# Side-chain swaps in a minibinder against a Sedimentisphaera nucleotidyltransferase

The starting design was a 64-residue minibinder that laid its second and third helices against a nucleotidyltransferase domain protein from Sedimentisphaera salicampi.

Target sequence: MSKLTKQQIFERLNEESKNLKKQFSVSSLGLFGSFAHNQAGEDSDIDLLVRLDKPTFRNYMGLKHHFEKEFGRKVDLVMEGTVKPRLRCKIDSEVEYAEEF

Starting binder: MKKYTKKEVKKILKELAKDVSDEVAKEFEEELEDYFEEIEESEELPEDIFEAAKKFIQFLSLNQ

The predicted pose of the binder on its target:
Amino acid sequence: MSKLTKQQIFERLNEESKNLKKQFSVSSLGLFGSFAHNQAGEDSDIDLLVRLDKPTFRNYMGLKHHFEKEFGRKVDLVMEGTVKPRLRCKIDSEVEYAEEF
Amino acid sequence: MKKYTKKEVKKILKELAKDVSDEVAKEFEEELEDYFEEIEESEELPEDIFEAAKKFIQFLSLNQ
Repeated sequence: MSKLTKQQIFERLNEESKNLKKQFSVSSLGLFGSFAHNQAGEDSDIDLLVRLDKPTFRNYMGLKHHFEKEFGRKVDLVMEGTVKPRLRCKIDSEVEYAEEF
Repeated sequence: MKKYTKKEVKKILKELAKDVSDEVAKEFEEELEDYFEEIEESEELPEDIFEAAKKFIQFLSLNQ
């Protein structure tokens, strides 16, 4: 069975945490959206809330491409600080953070 | 999905970056040049790369 699940996403994020910190400067990773609700379909995007200690274009784009290659689907990276307060409250109500960051 | 050339992407991103300070815009343009150096000039870029770059400029605008 090839269905990607919330649990599988977190297992991969936690397995890679050391590399993601070192290579892309990731300091926080949260999952929200359809995968966080266990309502994702085969074509659902992966929605991640991220914080980068070094928020360069290279780190941001590199991380996006890394996850898209790994998970085989579009990844939407939302950087902390870019979300207006009303939308941030919605995300905060559903976001689940990877524990190894 | 529309694809963009490297030249087209750079032009549009420069226009979007005019809302950030000249120092931040210059730093972004240098990173953009470095990023695209590994991509051949004739290669078309997909729209999702362009959309991701626009989100990054928005981040820069909010953090200046």

Binder residues Phe28, Leu32, Tyr35, Ala53 and Phe56 surrounded the target's Phe57, while binder Ile49 and Ala52 lay against target Met61. Salt bridges joined binder Glu38 to target Arg58 and binder Lys55 to target Asp76. All structures and outcomes here came from computational predictions of the interface, and none was measured.

Each trial applied swaps to the best design so far and was compared with it.

## Asp22Pro

Asp22Pro was predicted to stabilize the complex strongly and was kept. Neither residue made steady contact with the target. Elsewhere, binder Asp34 gained a backbone hydrogen bond with target Arg58, binder Asp48 paired with target Lys64, and binder Phe28 left target Phe57. Proline restricts the backbone and may have repositioned the second helix.

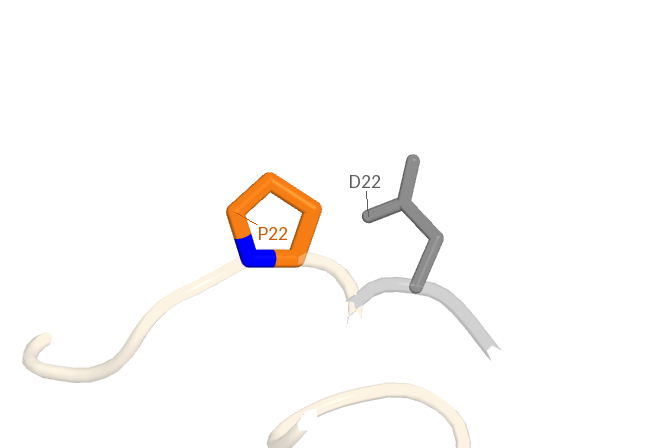
Asp22Pro, with the old side chain gray and the new one orange; target residues, blue in close-ups, are too distant to appear here. Each close-up shows one of several predicted models, with close polar atoms joined by dashes; the description keeps to bonds found in a majority of the models.

## Ala52Ser/Phe56Leu

Ala52Ser/Phe56Leu was predicted to destabilize the complex sharply. The binder's Phe56 had spanned target Pro55, Thr56, Phe57, Tyr60 and Met79, but leucine reached only Phe57. Serine traded target Met61 and Lys64 for Tyr60. Losing the broad ring was the likelier cause, though neither swap was tested alone.

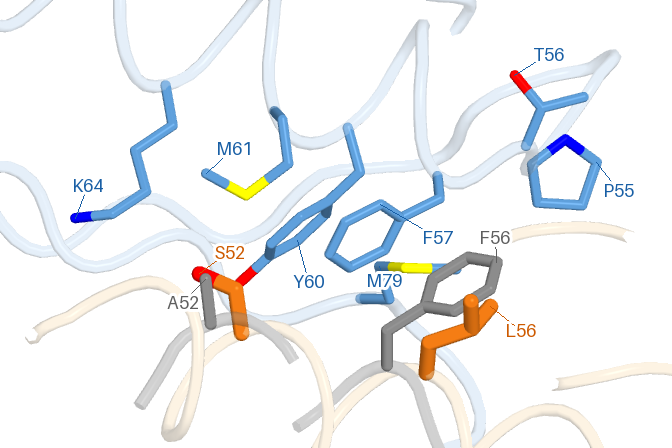
Ala52Ser/Phe56Leu beside target Pro55, Phe57, Tyr60, Met61 and Met79.

## Leu32Val/Asp34Glu

Leu32Val/Asp34Glu left predicted stability about unchanged and was not kept. The shorter valine only grazed target Phe57, while binder Phe28 returned to that ring, perhaps compensating. Glutamate preserved the backbone hydrogen bond with target Arg58 but lost the aspartate's salt bridge.

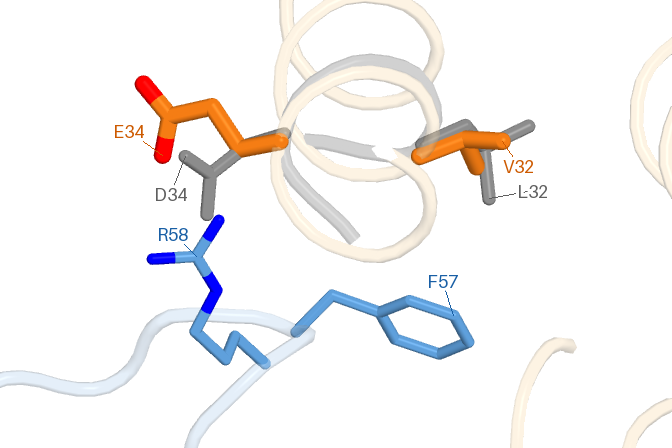
Leu32Val/Asp34Glu near target Phe57 and Arg58.

## Ala52Asn

With Ala52Asn, predicted stability stayed much the same, so alanine remained. Asparagine rested on target Met61 and Lys64 just as alanine had, suggesting room for a somewhat larger, polar side chain.

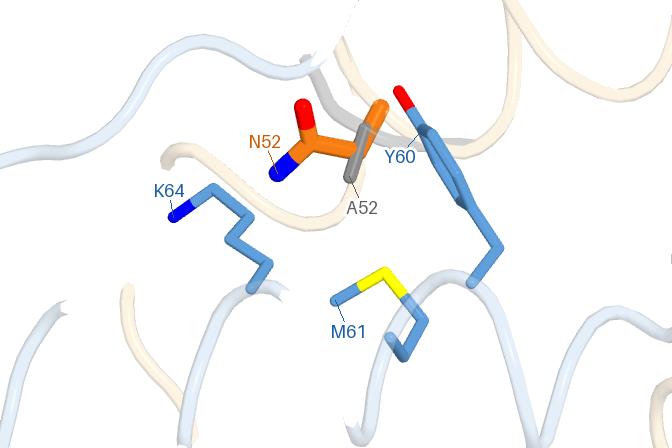
Ala52Asn facing target Tyr60, Met61 and Lys64.

## Glu30Ile/Glu31Gln/Ile39Val

Glu30Ile/Glu31Gln/Ile39Val was predicted to stabilize the complex and became the best design so far. Like the glutamate before it, binder Gln31 touched target Thr56 and hydrogen-bonded to the backbone of target Phe57, so that bond needed no charge. Binder positions 30 and 39 stayed off the interface, while Asp34 settled against target Arg58. These small changes did not clearly explain the gain.

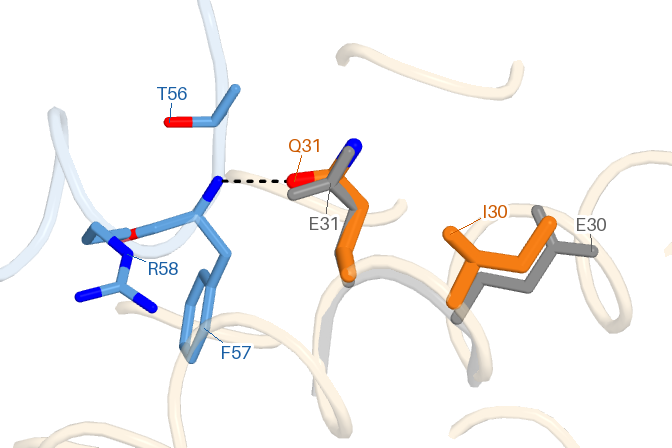
Glu30Ile/Glu31Gln with target Thr56, Phe57 and Arg58.

## Tyr35His/Asp48Phe

A large predicted destabilization followed Tyr35His/Asp48Phe. Histidine held on to target Phe57 and Met61 but lost tyrosine's contact with Arg58. Phenylalanine lay across target Met61, Lys64 and His65 and removed a likely repulsion from Glu68, but gave up the salt bridge to Lys64. The added packing apparently could not offset the losses.

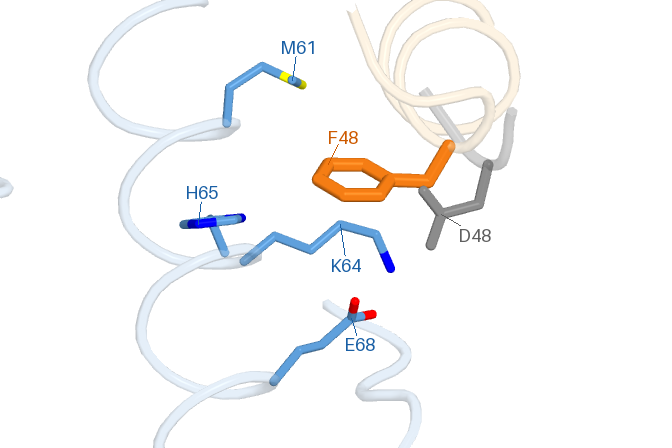
Asp48Phe among target Met61, Lys64, His65 and Glu68.

## Ala53Gly/Gln58His

Ala53Gly/Gln58His made the complex more stable in the prediction, and both swaps were carried forward. The binder's Gln58 had only brushed target Thr82, whereas histidine leaned on it and hydrogen-bonded to its backbone. Glycine lost most of alanine's contact with target Phe57. The new anchor on the target loop plausibly drove the gain, though it was not isolated.

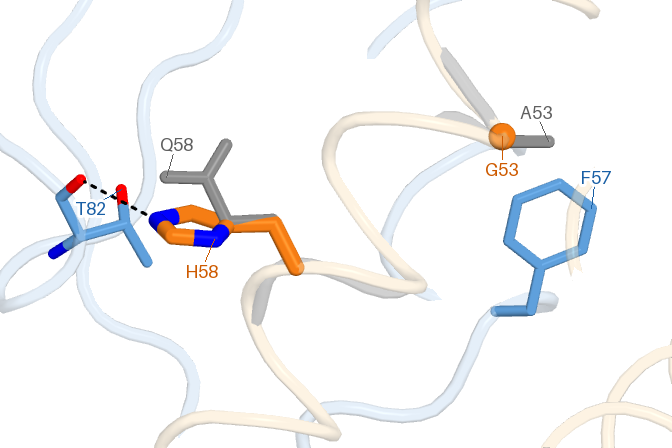
Ala53Gly/Gln58His with target Phe57 and Thr82.

## Tyr35Asp/Asp48Ser/Ala52Met

Tyr35Asp/Asp48Ser/Ala52Met was predicted to destabilize the complex severely. Aspartate hydrogen-bonded to the backbone of target Arg58 but uncovered Phe57 and Met61, and serine dropped the salt bridge to target Lys64. Binder Asp34 also lost its salt bridge to Arg58. Methionine extended to target Tyr60 and His65, seemingly too little to make up for this.

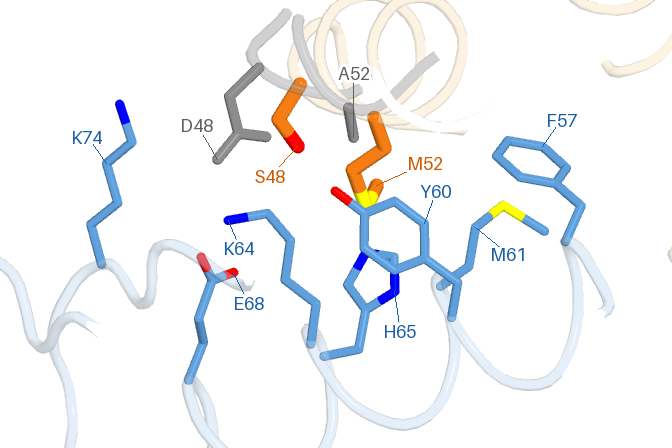
Asp48Ser/Ala52Met near target Tyr60, Met61, Lys64, His65 and Glu68.

## Ala52Phe/Ser61Leu

Ala52Phe/Ser61Leu was predicted to stabilize the complex, giving a new best design so far. Phenylalanine retained alanine's contacts with target Met61 and Lys64 and added Tyr60 and Leu77, bridging a helix and a strand. Binder position 61 had no steady contact before or after, so the ring filling this largely nonpolar pocket was the more likely contributor.

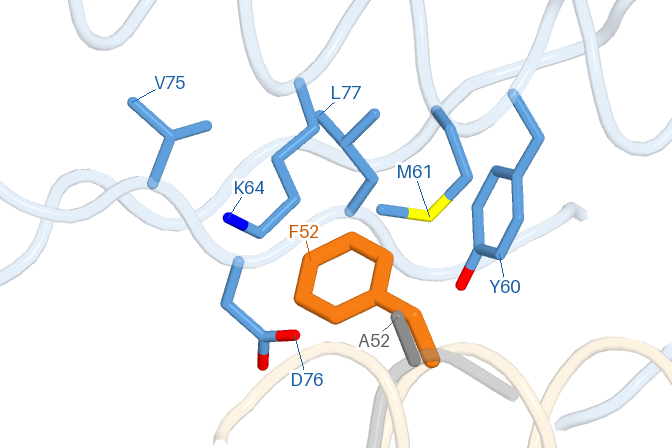
Ala52Phe among target Tyr60, Met61, Lys64 and Leu77.

## Phe28Val/Glu38Phe

Predicted stability fell steeply with Phe28Val/Glu38Phe. Valine no longer reached target Phe57, and the new phenylalanine touched target Arg58 without being able to form glutamate's salt bridge. Binder Phe52 also slipped off target Leu77. Both lost packing and lost charge pairing could have contributed.

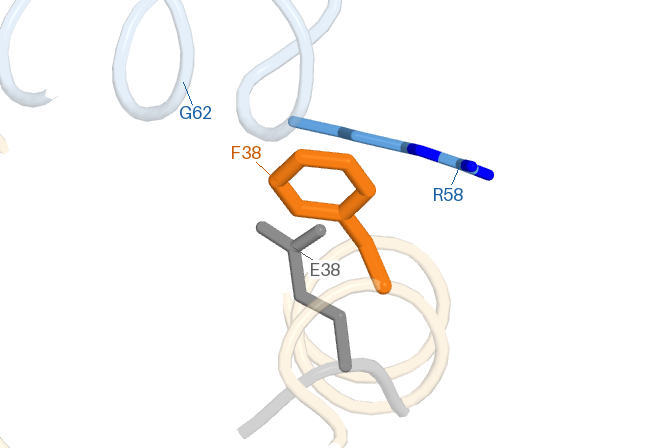
Glu38Phe beside target Arg58 and Gly62.

## Tyr35Ala/Phe59Trp/Leu62Gln

Tyr35Ala/Phe59Trp/Leu62Gln was predicted to leave the complex far less stable. Alanine fell short of target Met61, and glutamine only skimmed target Gly81 and Thr82, where leucine had rested on Thr82. Tryptophan met target Pro55, Met79 and Thr82 just as phenylalanine had, so its bulk brought no new partner to balance the thinner packing.

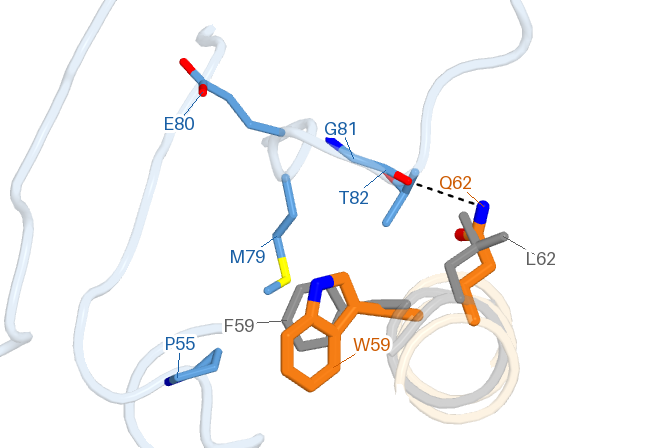
Phe59Trp/Leu62Gln near target Pro55, Met79, Gly81 and Thr82.

## Glu37Lys/Phe52Tyr/Leu62Tyr

Glu37Lys/Phe52Tyr/Leu62Tyr was predicted to destabilize the complex. Lysine put a positive charge where glutamate had formed a salt bridge with target Arg58, and binder Tyr62 lost leucine's contact with target Thr82. Binder Tyr52 kept the pocket contacts and added hydrogen bonds to the backbone of target Val75 and Leu77. Any benefit from those may have been masked by the other swaps.

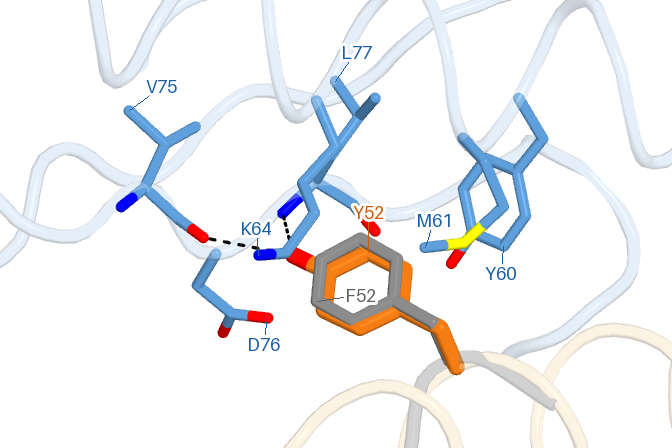
Phe52Tyr with target Tyr60, Met61, Lys64, Val75 and Leu77.

## Phe52Val/Phe56Ile

The prediction for Phe52Val/Phe56Ile was a major destabilization. Valine picked up target Phe57 but missed Leu77, and isoleucine let go of target Pro55 and Thr56. Binder Glu37 also lost its salt bridge. These branched side chains were hydrophobic but probably too short to replace the rings.

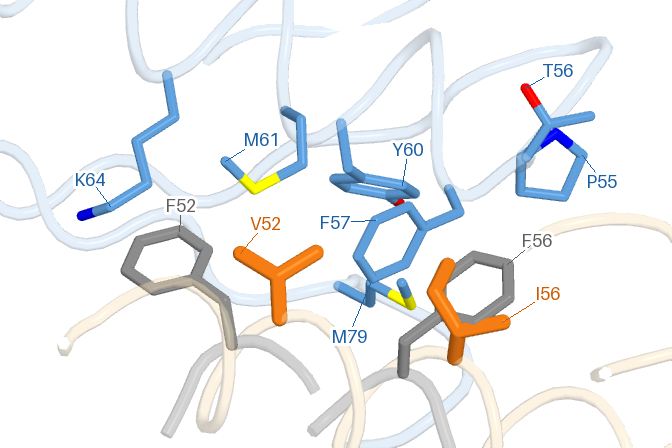
Phe52Val/Phe56Ile against target Pro55, Thr56, Phe57, Tyr60 and Met61.

## Phe52Leu

Phe52Leu alone was predicted to destabilize the complex greatly. Leucine still touched target Tyr60, Met61 and Lys64 but not Leu77, and binder Phe28 came away from target Phe57. This single swap showed that the ring mattered in the model, probably for its reach and flat shape.

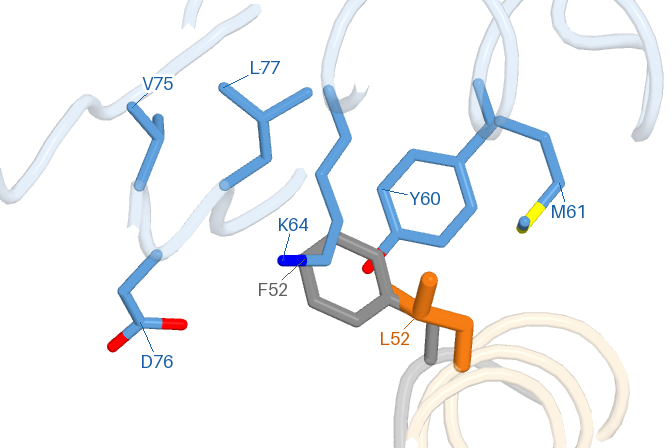
Phe52Leu facing target Tyr60, Met61, Lys64 and Leu77.

## Asp34Phe/Glu37Gln

Asp34Phe/Glu37Gln brought a large drop in predicted stability. Both acids had formed salt bridges with target Arg58, and neither neutral replacement made steady contact. Binder Phe52 and Phe56 also lost target Leu77 and Pro55, respectively, suggesting that the charge pairs helped seat the whole binder.

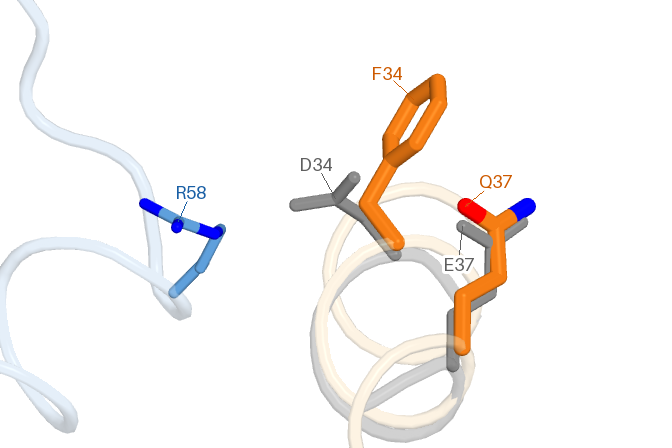
Asp34Phe/Glu37Gln near target Arg58.

## Asp34Glu/Phe52Glu/Phe59Tyr

Asp34Glu/Phe52Glu/Phe59Tyr was predicted to destabilize the complex. Binder Glu34 and Tyr59 preserved their predecessors' contacts. Binder Glu52 hydrogen-bonded to target Tyr60 but lost Leu77, again pointing to the missing ring. That bond may have softened the loss relative to leucine, although the accompanying swaps blurred the comparison.

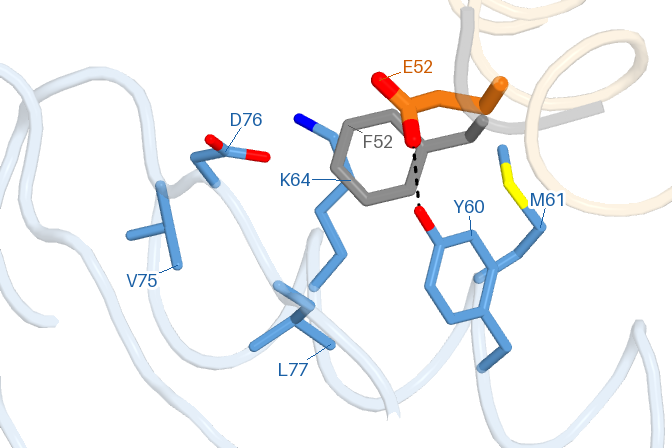
Phe52Glu among target Tyr60, Met61, Lys64 and Leu77.

## Glu37Met/Leu62Phe

With Glu37Met/Leu62Phe, the modelled complex became much less stable. Methionine gave up the salt bridge to target Arg58, and binder Asp34 stopped packing against that arginine. Phenylalanine sat on target Thr82 as leucine had, making the missing charge the likelier cause.

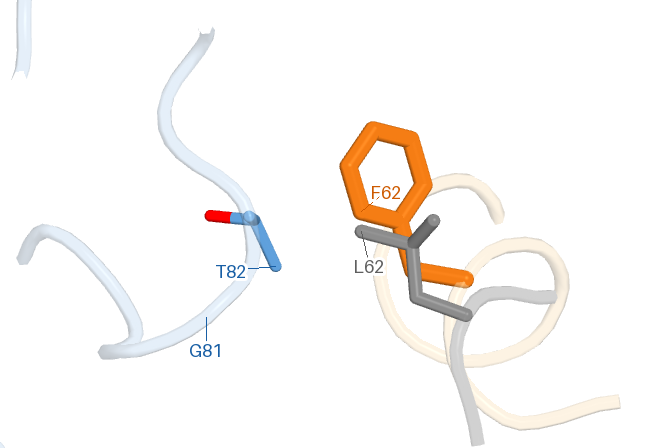
Leu62Phe beside target Gly81 and Thr82.

## Tyr35Val/Glu38Asn

Tyr35Val/Glu38Asn was predicted to destabilize the complex markedly. Valine kept tyrosine's target partners, Phe57, Arg58 and Met61, though with less surface to offer. Asparagine lost glutamate's hold on Arg58, binder Glu37 lost its salt bridge too, and binder Phe52 left target Leu77. The acidic cluster seemed to depend on its members supporting one another.

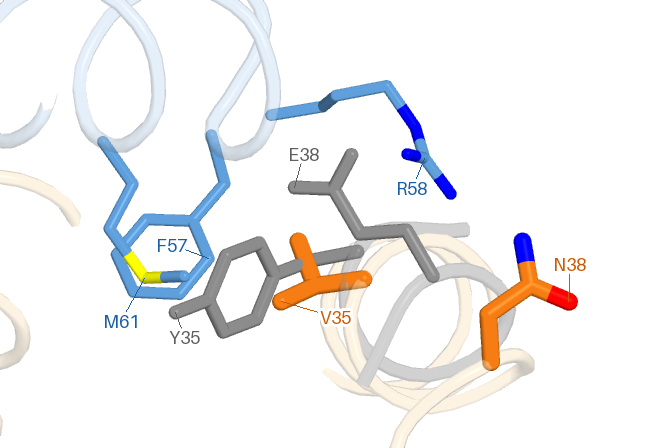
Tyr35Val/Glu38Asn with target Phe57, Arg58 and Met61.

## The resulting design and what this target wants

The best design overall carried Asp22Pro/Glu30Ile/Glu31Gln/Ile39Val/Ala52Phe/Ala53Gly/Gln58His/Ser61Leu. Its interface was modelled with confidence, and its complex was predicted to be far more stable than the starting one.

Final binder: MKKYTKKEVKKILKELAKDVSPEVAKEFEIQLEDYFEEVEESEELPEDIFEFGKKFIHFLLLNQ

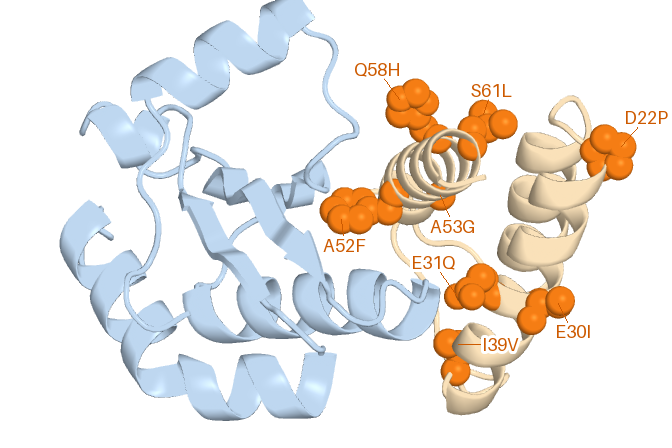
The final complex, with the target pale blue, the binder pale orange and side chains that differ from the start as orange spheres.

The predictions favored an aromatic core. Binder Phe52 reached past target Tyr60 and Met61 to Leu77, Phe56 spread from target Pro55 to Met79, and Tyr35 covered target Phe57, Arg58 and Met61. Binder Phe28, Leu32 and Phe59 extended that packing.

Around the core, they favored acids at binder positions 34, 37 and 38 for target Arg58, and at 48 for target Lys64. Binder Gln31 and His58 supplied hydrogen bonds to the target backbone, Lys55 paired with target Asp76, and Leu62 rested on target Thr82. Pro22 helped without touching the target.

The predictions argued against shrinking the core rings, neutralizing or reversing those acids, and adding bulk at binder positions 59 or 62. The evidence was firmest for Pro22 and Phe52, since the other preferences rested on combined swaps or on contacts alone.